The target is the bromodomain of SAGA complex subunit SPT7 from Saccharomyces cerevisiae.

Target sequence: IGQEELYEACEKVVLELRNYTEHSTPFLNKVSKREAPNYHQIIKKSMDLNTVLKKLKSFQYDSKQEFVDDIMLIWKNCLTYNSDPSHFLRGHAIAMQKKSLQLIRMI

Starting antibody Fv, numbered sequentially along each chain: VH: QVQLQQSGPRLVRPSQTLSLTCAISGDSVSSTSAIWSWIRQSPSRGLEWLGRTYYESSWENDYAVSVKSRITVNPDTSRNQFTLQLNSVTPEDTALYYCARFGIDDDTGISLYFDYWGQGTLVTVSS VL: QSALTQPASVSGSPGQSITISCTGTSSDVRVIEMVNWYQQHPDKAPKVLLYEVSKRPSGVSSRFSGSKSGNTASLTISGLQAEDQADYHCSSRIRRNSLVFGGGTKLTVL

Backbone model:
């Protein structure tokens, strides 16, 4: 599969994840230091859907695996940071994780 | 405030090595928030990115395909500078050479733009 | 050959708006997805005007705006002023570890 075809497939995945608005809204942009001042003490590498799209558009993924790793990192970070099982963001992260696994099979 | 000061010879003979130095103040050459680049400019070619050096867990280099076989860009952490060496020059390497800093977002690692430039060094390659 | 094509020159009168184009030479639209624009006055180093197509760094006038459509990025300068007379360069990546500039556009303010 060519690099242009890989890009187009990954772009469709990211856009579809963004458009899953029932769950995607908390993950569109990077986590604000104002809203979560201790975030970077706990999360070593932050990621969000708009950052993935920027990285994709700037040639920062040479393989499907690099792209998938960043996508899955978004949900993992949310579950790591919000460790309380009752935290409302965890449900959103789990839904996005399931949707991601379905979509990345199509790359 | 970040400042980039260039030095090096302005006349180089064909087949020799062009060597330029870019001294950095107000930042560190080993900063993980920056990529250190060489760019040249000529009337016939416009601006031409040549290559870069940066620190990301280890020192990394990337070079433009057009010069990859002849170019080396090296950091010097003890003097807080980086250098350009371009081997086997021809008159087509005559240009105004710039060093420049390309900033990176610390959180995402995505490069932004060239935010600081050296003053430029006009290098003539001629017999 | 640059992967980005710009017109060699553009002219306008004070107060007018002008647009400078930057078109990818390949069908890969990624080449213009994250275009930066630089202004360069004579005998000076370039200075960034826009990044990520349309974002302005602090200190850059809102008279400078950017857009993209198809395989072309555009810089628009509104309310043209004499000091806008300069060379304008677009820049982008063509792969993970390589940057390119367009050929540059000389703007003349009449």
């Amino acid at each position: 599969i060519g690099q242009e075809e890989l890009y187009e497939a990954c772009e469709k995945v990211v856009l579809e994840l963004r458009n899953y608005t029932e769950h995607s809204t908390p993950f569109l942009n990077k986590v604000s230091k104002r809203e979560a001042p201790n975030y970077h003490q706990i999360i070593k590498k932050s990621m969000d859907l708009n950052t993935v799209l920027k990285k994709l558009k700037s040639f920062q993924y040479d393989s499907k695996q690099e792209f998938v790793d960043d996508i899955m990192l978004i949900w993992k970070n949310c579950l790591t940071y919000n460790s309380d099982p009752s935290h409302f963001l965890r449900g959103h992260a789990i839904a996005m994780q399931k949707k991601s696994l379905q979509l990345i099979r199509m790359i | 405030q970040v400042q980039l000061q260039q030095s090096g010879p302005r006349l180089v003979r064909p087949s020799q090595t062009l060597s330029l130095t870019c001294a950095i103040s107000g930042d560190s050459v080993s900063s993980t928030s920056a990529i250190w680049s060489w760019i040249r400019q000529s009337p016939s070619r416009g601006l031409e990115w040549l290559g870069r050096t940066y620190y990301e867990s280890s020192w990394e280099n990337d070079y433009a395909v057009s010069v990859k076989s002849r170019i080396t860009v090296n950091p010097d952490t003890s003097r807080n500078q980086f250098t350009l060496q371009l081997n086997s020059v021809t008159p087509e390497d005559t240009a105004l050479y710039y060093c420049a800093r390309f900033g990176i977002d610390d959180d995402t690692g995505i490069s932004l733009y060239f935010d600081y430039w050296g003053q430029g060094t006009l290098v003539t390659v001629s017999s | 050959q640059s992967a980005l094509t710009q017109p060699a020159s553009v002219s306008g009168s004070p107060g007018q708006s002008i647009t400078i184009s930057c078109t990818g030479t390949s069908s890969d639209v990624r080449v213009i997805e994250m275009v930066n624009w630089y202004q360069q006055h004579p005998d000076k180093a370039p200075k960034v005007l826009l990044y990520e197509v349309s974002k302005r760094p602090s200190g850059v006038s809102s008279r400078f705006s950017g857009s993209k459509s198809g395989n072309t990025a555009s810089l628009t300068i509104s309310g043209l002023q004499a000091e806008d007379q300069a060379d304008y360069h677009c820049s982008s990546r063509i792969r993970r570890n390589s940057l390119v500039f367009g050929g540059g556009t000389k703007l003349t303010v009449l």

All structures and binding effects here are computed predictions, not measurements.

## Round 1: H:D107, H:I110, L:R95

The replacements are H:D107→S and H:I110→W in the heavy chain and L:R95→Y in the light chain (target residues carry no prefix). H:D107 forms a salt bridge with K30, H:I110 lies against T51, K54 and K55, and L:R95 grazes F59.

The variant is expected to be a far weaker binder than the starting design, which remains the baseline. No reliable bound arrangement emerges. The lost charge pair or an oversized tryptophan could be responsible.

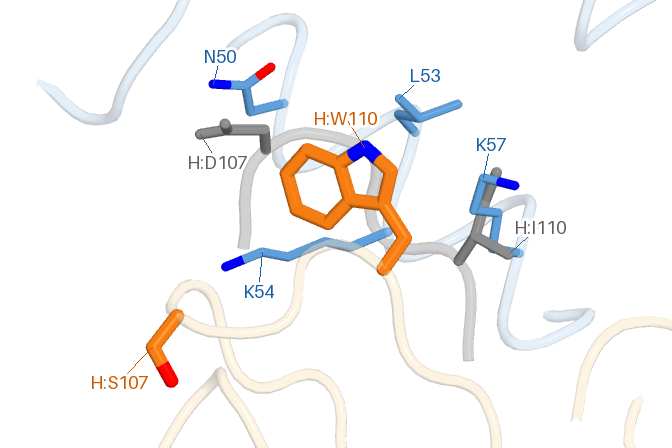
H:I110→W and H:D107→S near N50, L53, K54 and K57, with the old binder overlaid on the new pose, old side chains gray, new ones orange and target residues blue. Here and below, any dashes link polar atoms that lie close in one sampled model; a bond that most other predictions lack is treated as absent in the text.

## Round 2: L:V31, L:P57, L:R95

Next come L:V31→L, L:P57→L and L:R95→G. L:V31 and L:R95 only brush F59, and L:P57 has no consistent target contact.

Together they are predicted to destabilize the complex, though with some doubt, and are dropped. Neither leucine engages the target, L:G95 still brushes F59, and H:I110 loses T51 while L:R93 and L:R96 gain hydrogen bonds. These mixed changes offer no clear explanation.

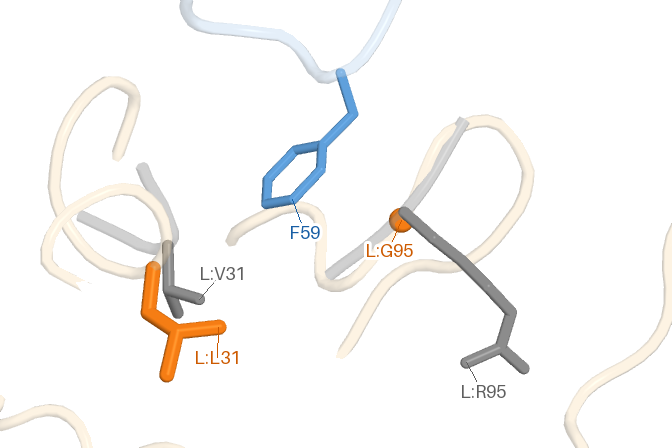
L:R95→G and L:V31→L beside F59.

## Round 3: H:E60, H:S111, L:M34

This round combines H:E60→R, H:S111→E and L:M34→F. Neither heavy-chain residue has a steady partner on the target, while L:M34 rests on K54, K57 and S58.

The result is expected to be a stronger binder and becomes the baseline. H:R60 pairs with E66, H:E111 contacts Q60 and hydrogen-bonds to it through its own backbone, and L:F34 covers the same helical patch as the methionine. H:D107 also gains hydrogen bonds to S46. The charge reversal plausibly suits the acidic E66, and a ring may fit the lysines' hydrocarbon stems well, but the contributions cannot be separated.

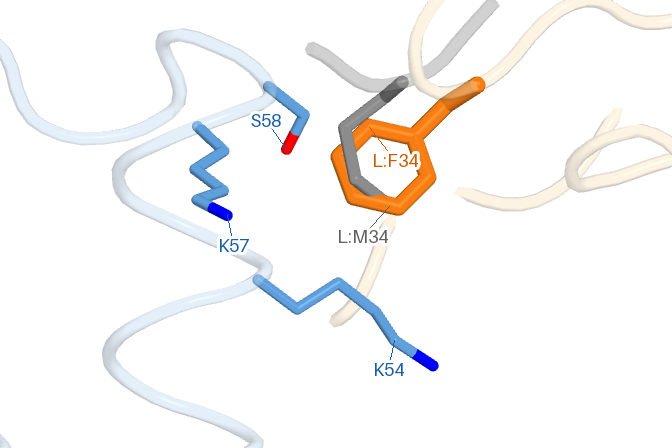
L:M34→F with K54, K57 and S58.

## Round 4: L:R30

L:R30→G removes a side chain that forms a salt bridge with E4 and leans on Y7 and F59.

This is predicted to destabilize the complex, so the arginine stays. Glycine makes no lasting contact, and L:F34 slips off S58. Arginine probably does two jobs here, pairing with an acid and laying its long side chain against aromatic rings.

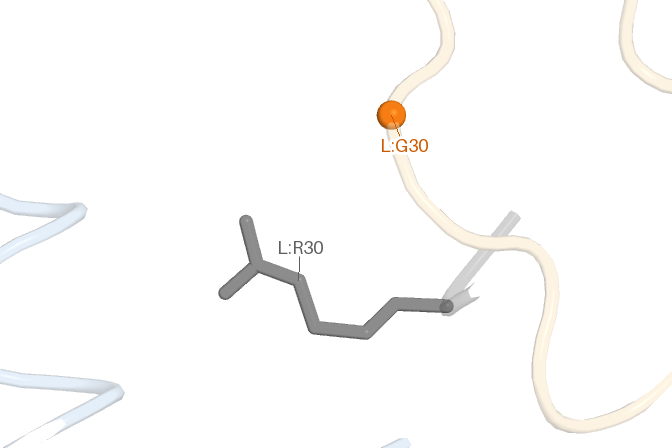
L:R30→G, with the old binder overlaid on the new pose and no target residue near enough to draw.

## Round 5: L:R30

L:R30→V puts a short, branched hydrophobic residue where arginine reaches E4, Y7 and F59.

A far weaker binder is expected, and the baseline holds. Valine keeps none of those contacts, although its neighbor L:V31 settles onto F59. Lost reach and charge would account for both replacements at this position, but the contacts do not show why valine costs more than glycine.

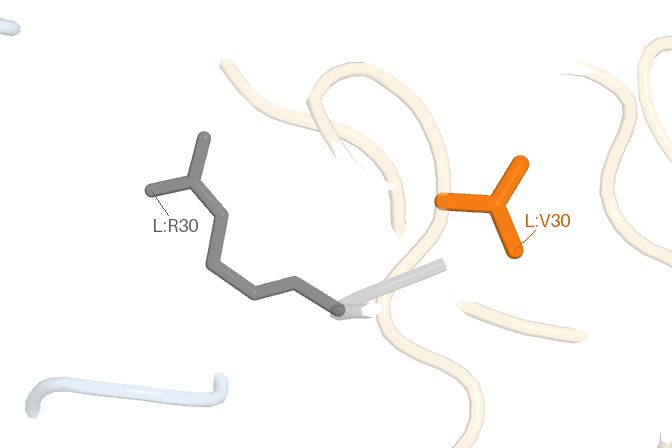
L:R30→V, with the old binder overlaid on the new pose and no target residue in drawing range.

## Round 6: H:R60, L:V53, L:R95

Here the replacements are H:R60→K, L:V53→A and L:R95→S. H:R60 pairs with E66, L:V53 has no regular target contact, and L:R95 skims Q3 and F59.

Predicted stability is essentially unchanged, and the set is not adopted. Lysine preserves the E66 salt bridge, suggesting that either positive residue can serve. L:A53 remains unengaged, and L:S95 skims F59.

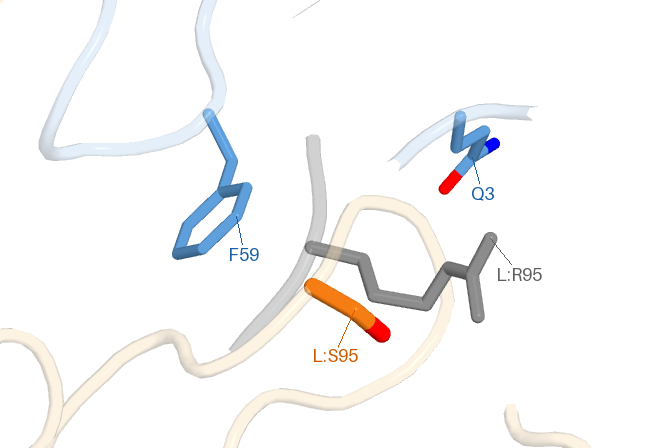
L:R95→S near Q3 and F59.

## Round 7: H:D107

H:D107→N keeps the shape but removes the charge of a residue that forms a salt bridge with K30 and hydrogen-bonds to H40 and S46.

The variant is expected to be a weaker binder and is set aside. Asparagine still hydrogen-bonds to S46 but loses K30 and H40. Since the two side chains are nearly the same size, the negative charge is probably what matters.

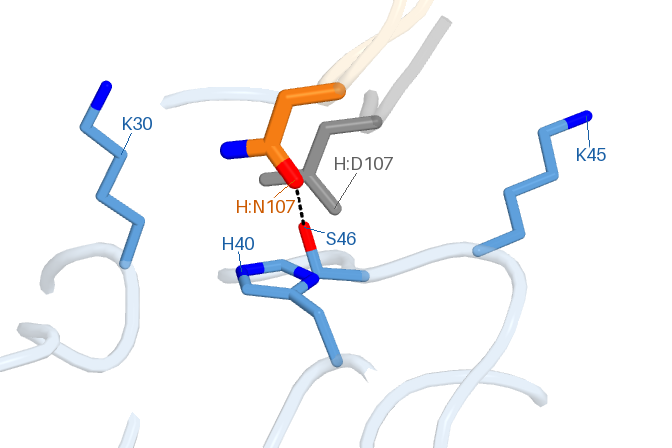
H:D107→N among K30, H40, K45 and S46.

## Round 8: H:G109

H:G109→N adds a side chain to a residue whose backbone hydrogen-bonds to Q60.

The replacement is predicted to neither stabilize nor destabilize the complex, and glycine is retained. The Q60 bond survives, likely because it needs no particular side chain. Extra contacts from H:D107 and H:T108 to S46 bring no evident benefit.

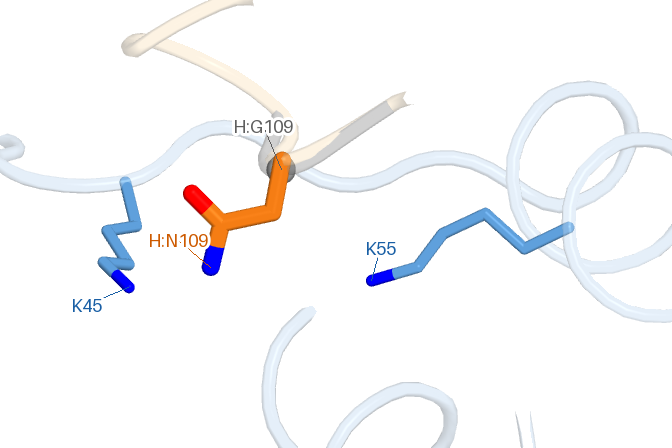
H:G109→N near K45 and K55.

## Round 9: L:R93

L:R93→T shortens a residue that makes only glancing contact with S58 and F59 in the baseline.

The variant is expected to bind about equally well and is not carried forward. Threonine sits against F59, so this position appears not to need arginine's length or charge.

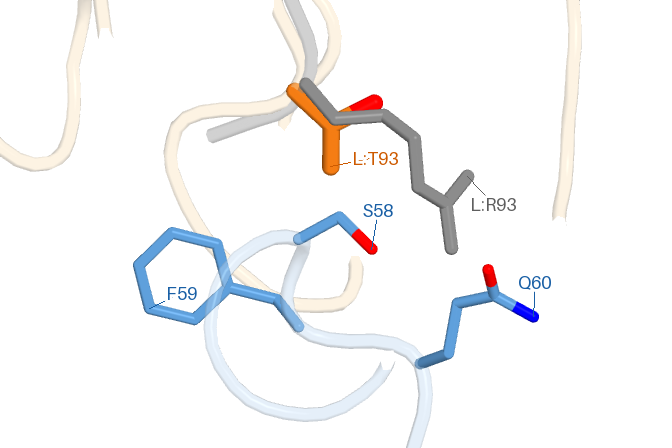
L:R93→T beside S58, F59 and Q60.

## Round 10: L:R95

L:R95→S is now tried alone, replacing an arginine that lightly touches Q3 and F59.

It is predicted to stabilize the complex slightly and enters the baseline. Serine just reaches F59, and H:R60 adds a salt bridge to D62. That bridge also appears in rounds 8 and 9 without benefit, so the contacts do not really explain this small gain.

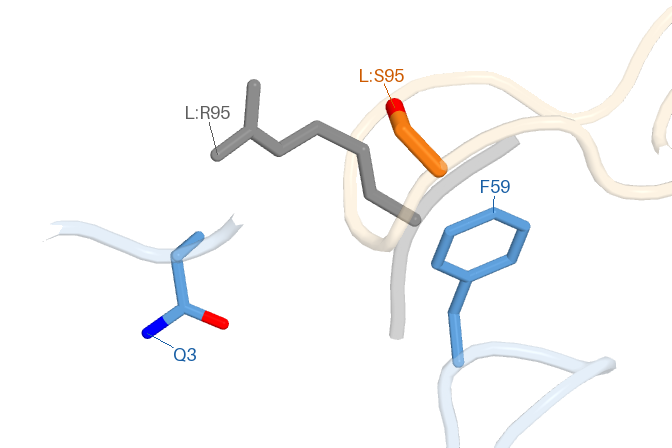
L:R95→S with Q3 and F59.

## Round 11: H:E111, L:F34, L:S95

This variant carries H:E111→D, L:F34→V and L:S95→R. H:E111 engages Q60, L:F34 spans K54, K57 and S58, and L:S95 grazes F59.

It is expected to be a far weaker binder and is discarded. H:D111 keeps the Q60 contacts and L:R95 is again marginal, but L:V34 reaches only S58. H:I110 also loses K54, and H:G109 its bond to Q60. Uncovering the lysines seems the likeliest cause, though it is not isolated.

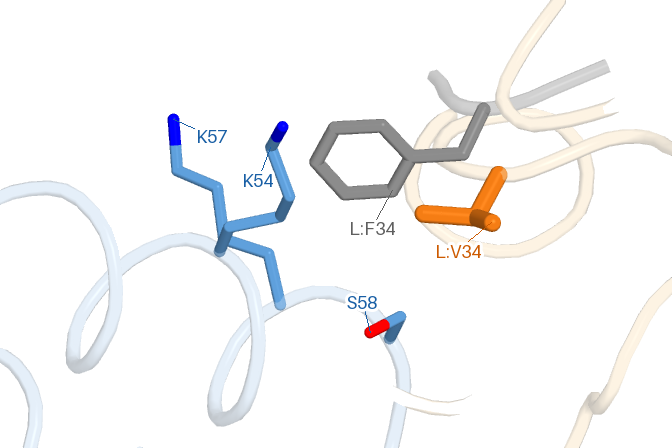
L:F34→V with K54, K57 and S58.

## Round 12: H:G109, L:F34, L:S95

H:G109→N now accompanies L:F34→V and L:S95→R. In the baseline, the glycine backbone bonds to Q60, the phenylalanine covers K54, K57 and S58, and the serine skims F59.

The combination is predicted to destabilize the complex greatly, so nothing is kept. H:N109 retains its backbone bond and L:R95 pairs with E4, but L:V34 scarcely reaches even S58. Because the other two positions matter little in rounds 8 and 10, the missing ring is the main suspect.

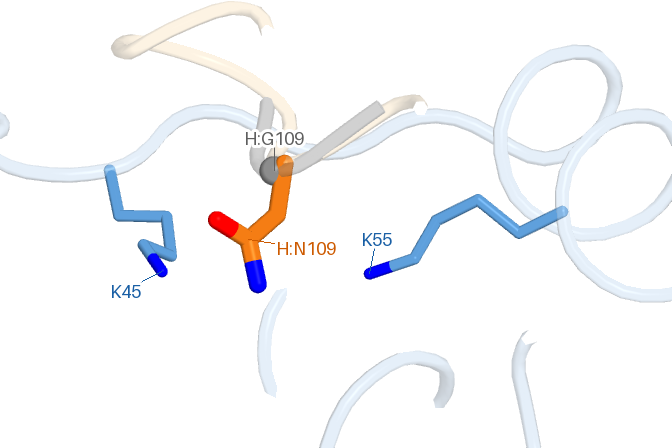
H:G109→N with K45 and K55.

## Round 13: H:T108, L:F34, L:E52

The replacements are H:T108→L, L:F34→W and L:E52→Y. H:T108 contacts K30 and T51, L:F34 lies across K54, K57 and S58, and L:E52 forms a salt bridge with K54.

A stronger binder is expected, and all three join the baseline. Leucine adds S46 to the threonine's contacts, and tryptophan covers the same patch as phenylalanine. Tyrosine gives up the salt bridge but stays against K54 and hydrogen-bonds to Q60. Larger side chains may bury more surface, although no single one can take the credit.

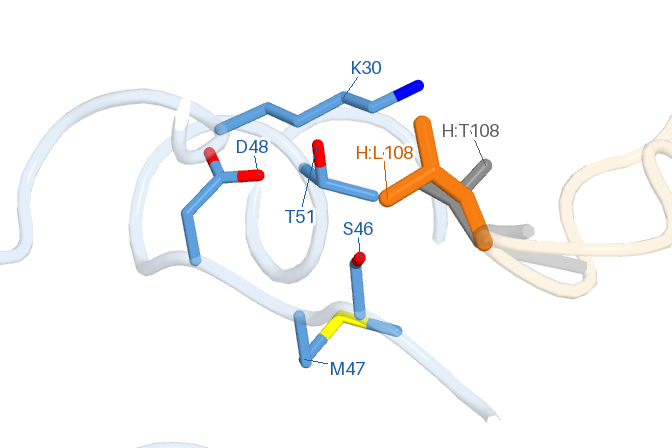
H:T108→L among K30, S46, M47, D48 and T51.

## Round 14: L:Y52, L:R96, L:N97

This round tries L:Y52→E, L:R96→Q and L:N97→H. L:Y52 contacts K54 and Q60, L:R96 touches Q3 and pairs with D62, and L:N97 brushes Q3.

The complex is predicted to be about as stable as before, so the baseline stands. L:E52 regains the K54 salt bridge, L:Q96 hydrogen-bonds to Q3 while resting on F59 and D62, and L:H97 hydrogen-bonds to D62. The polar contacts gained seem to offset those lost.

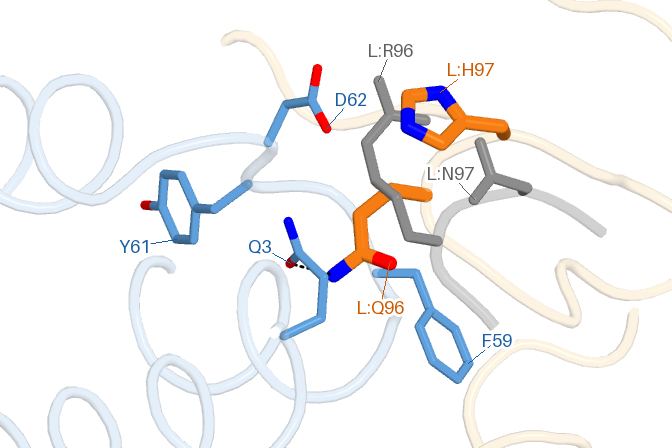
L:R96→Q and L:N97→H near Q3, F59, Y61 and D62.

## Round 15: H:I110, H:E111, L:R96

H:I110→N, H:E111→H and L:R96→K are made together. H:I110 lies against K54 and K55, H:E111 engages Q60, and L:R96 contacts Q3 and D62.

The variant is expected to be a far weaker binder and is dropped. With no dependable model of the complex, the cause is uncertain. Round 1 also replaces H:I110 and ends the same way, hinting that the isoleucine matters.

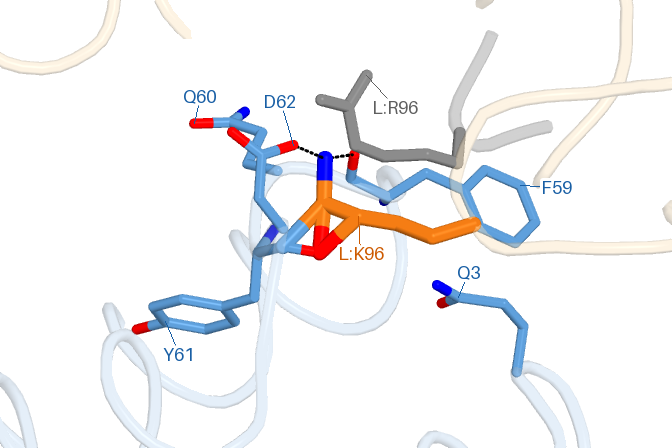
L:R96→K near Q3, F59, Q60, Y61 and D62.

## What the predictions favor

The best design is the round 13 baseline, expected to be a far stronger binder than the start. It carries H:E60→R, H:T108→L, H:S111→E, L:M34→W, L:E52→Y and L:R95→S.

Final sequence: VH: QVQLQQSGPRLVRPSQTLSLTCAISGDSVSSTSAIWSWIRQSPSRGLEWLGRTYYESSWRNDYAVSVKSRITVNPDTSRNQFTLQLNSVTPEDTALYYCARFGIDDDLGIELYFDYWGQGTLVTVSS VL: QSALTQPASVSGSPGQSITISCTGTSSDVRVIEWVNWYQQHPDKAPKVLLYYVSKRPSGVSSRFSGSKSGNTASLTISGLQAEDQADYHCSSRISRNSLVFGGGTKLTVL

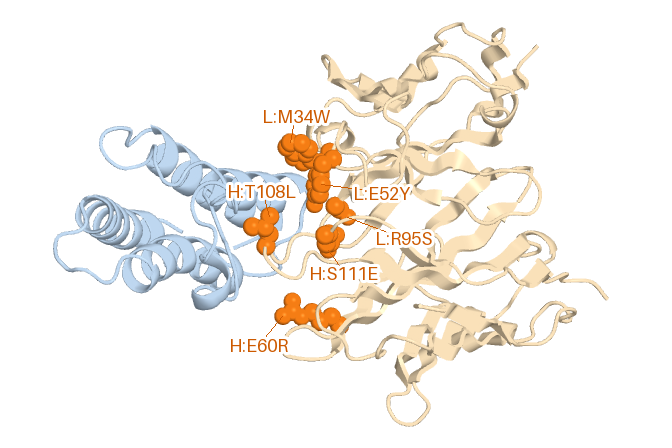
The final complex, with the target pale blue, the binder pale orange and side chains that differ from the start as orange spheres.

The clearest preferences come from single replacements: arginine at L:30, reaching E4, Y7 and F59, and aspartate at H:107, engaging K30, H40 and S46.

Combined replacements suggest covering the helical stretch from T51 to S58 with nonpolar surface: an aromatic ring at L:34, isoleucine at H:110 and possibly leucine at H:108. They also favor a positive residue at H:60, facing D62 and E66. H:109 and H:111 hydrogen-bond through their backbones, L:52, L:93 and L:96 appear to accept some alternatives, and serine is marginally preferred to arginine at L:95.

The predictions argue against shortening L:R30 or neutralizing H:D107 and, less directly, against valine at L:34 or a very bulky or polar residue at H:110.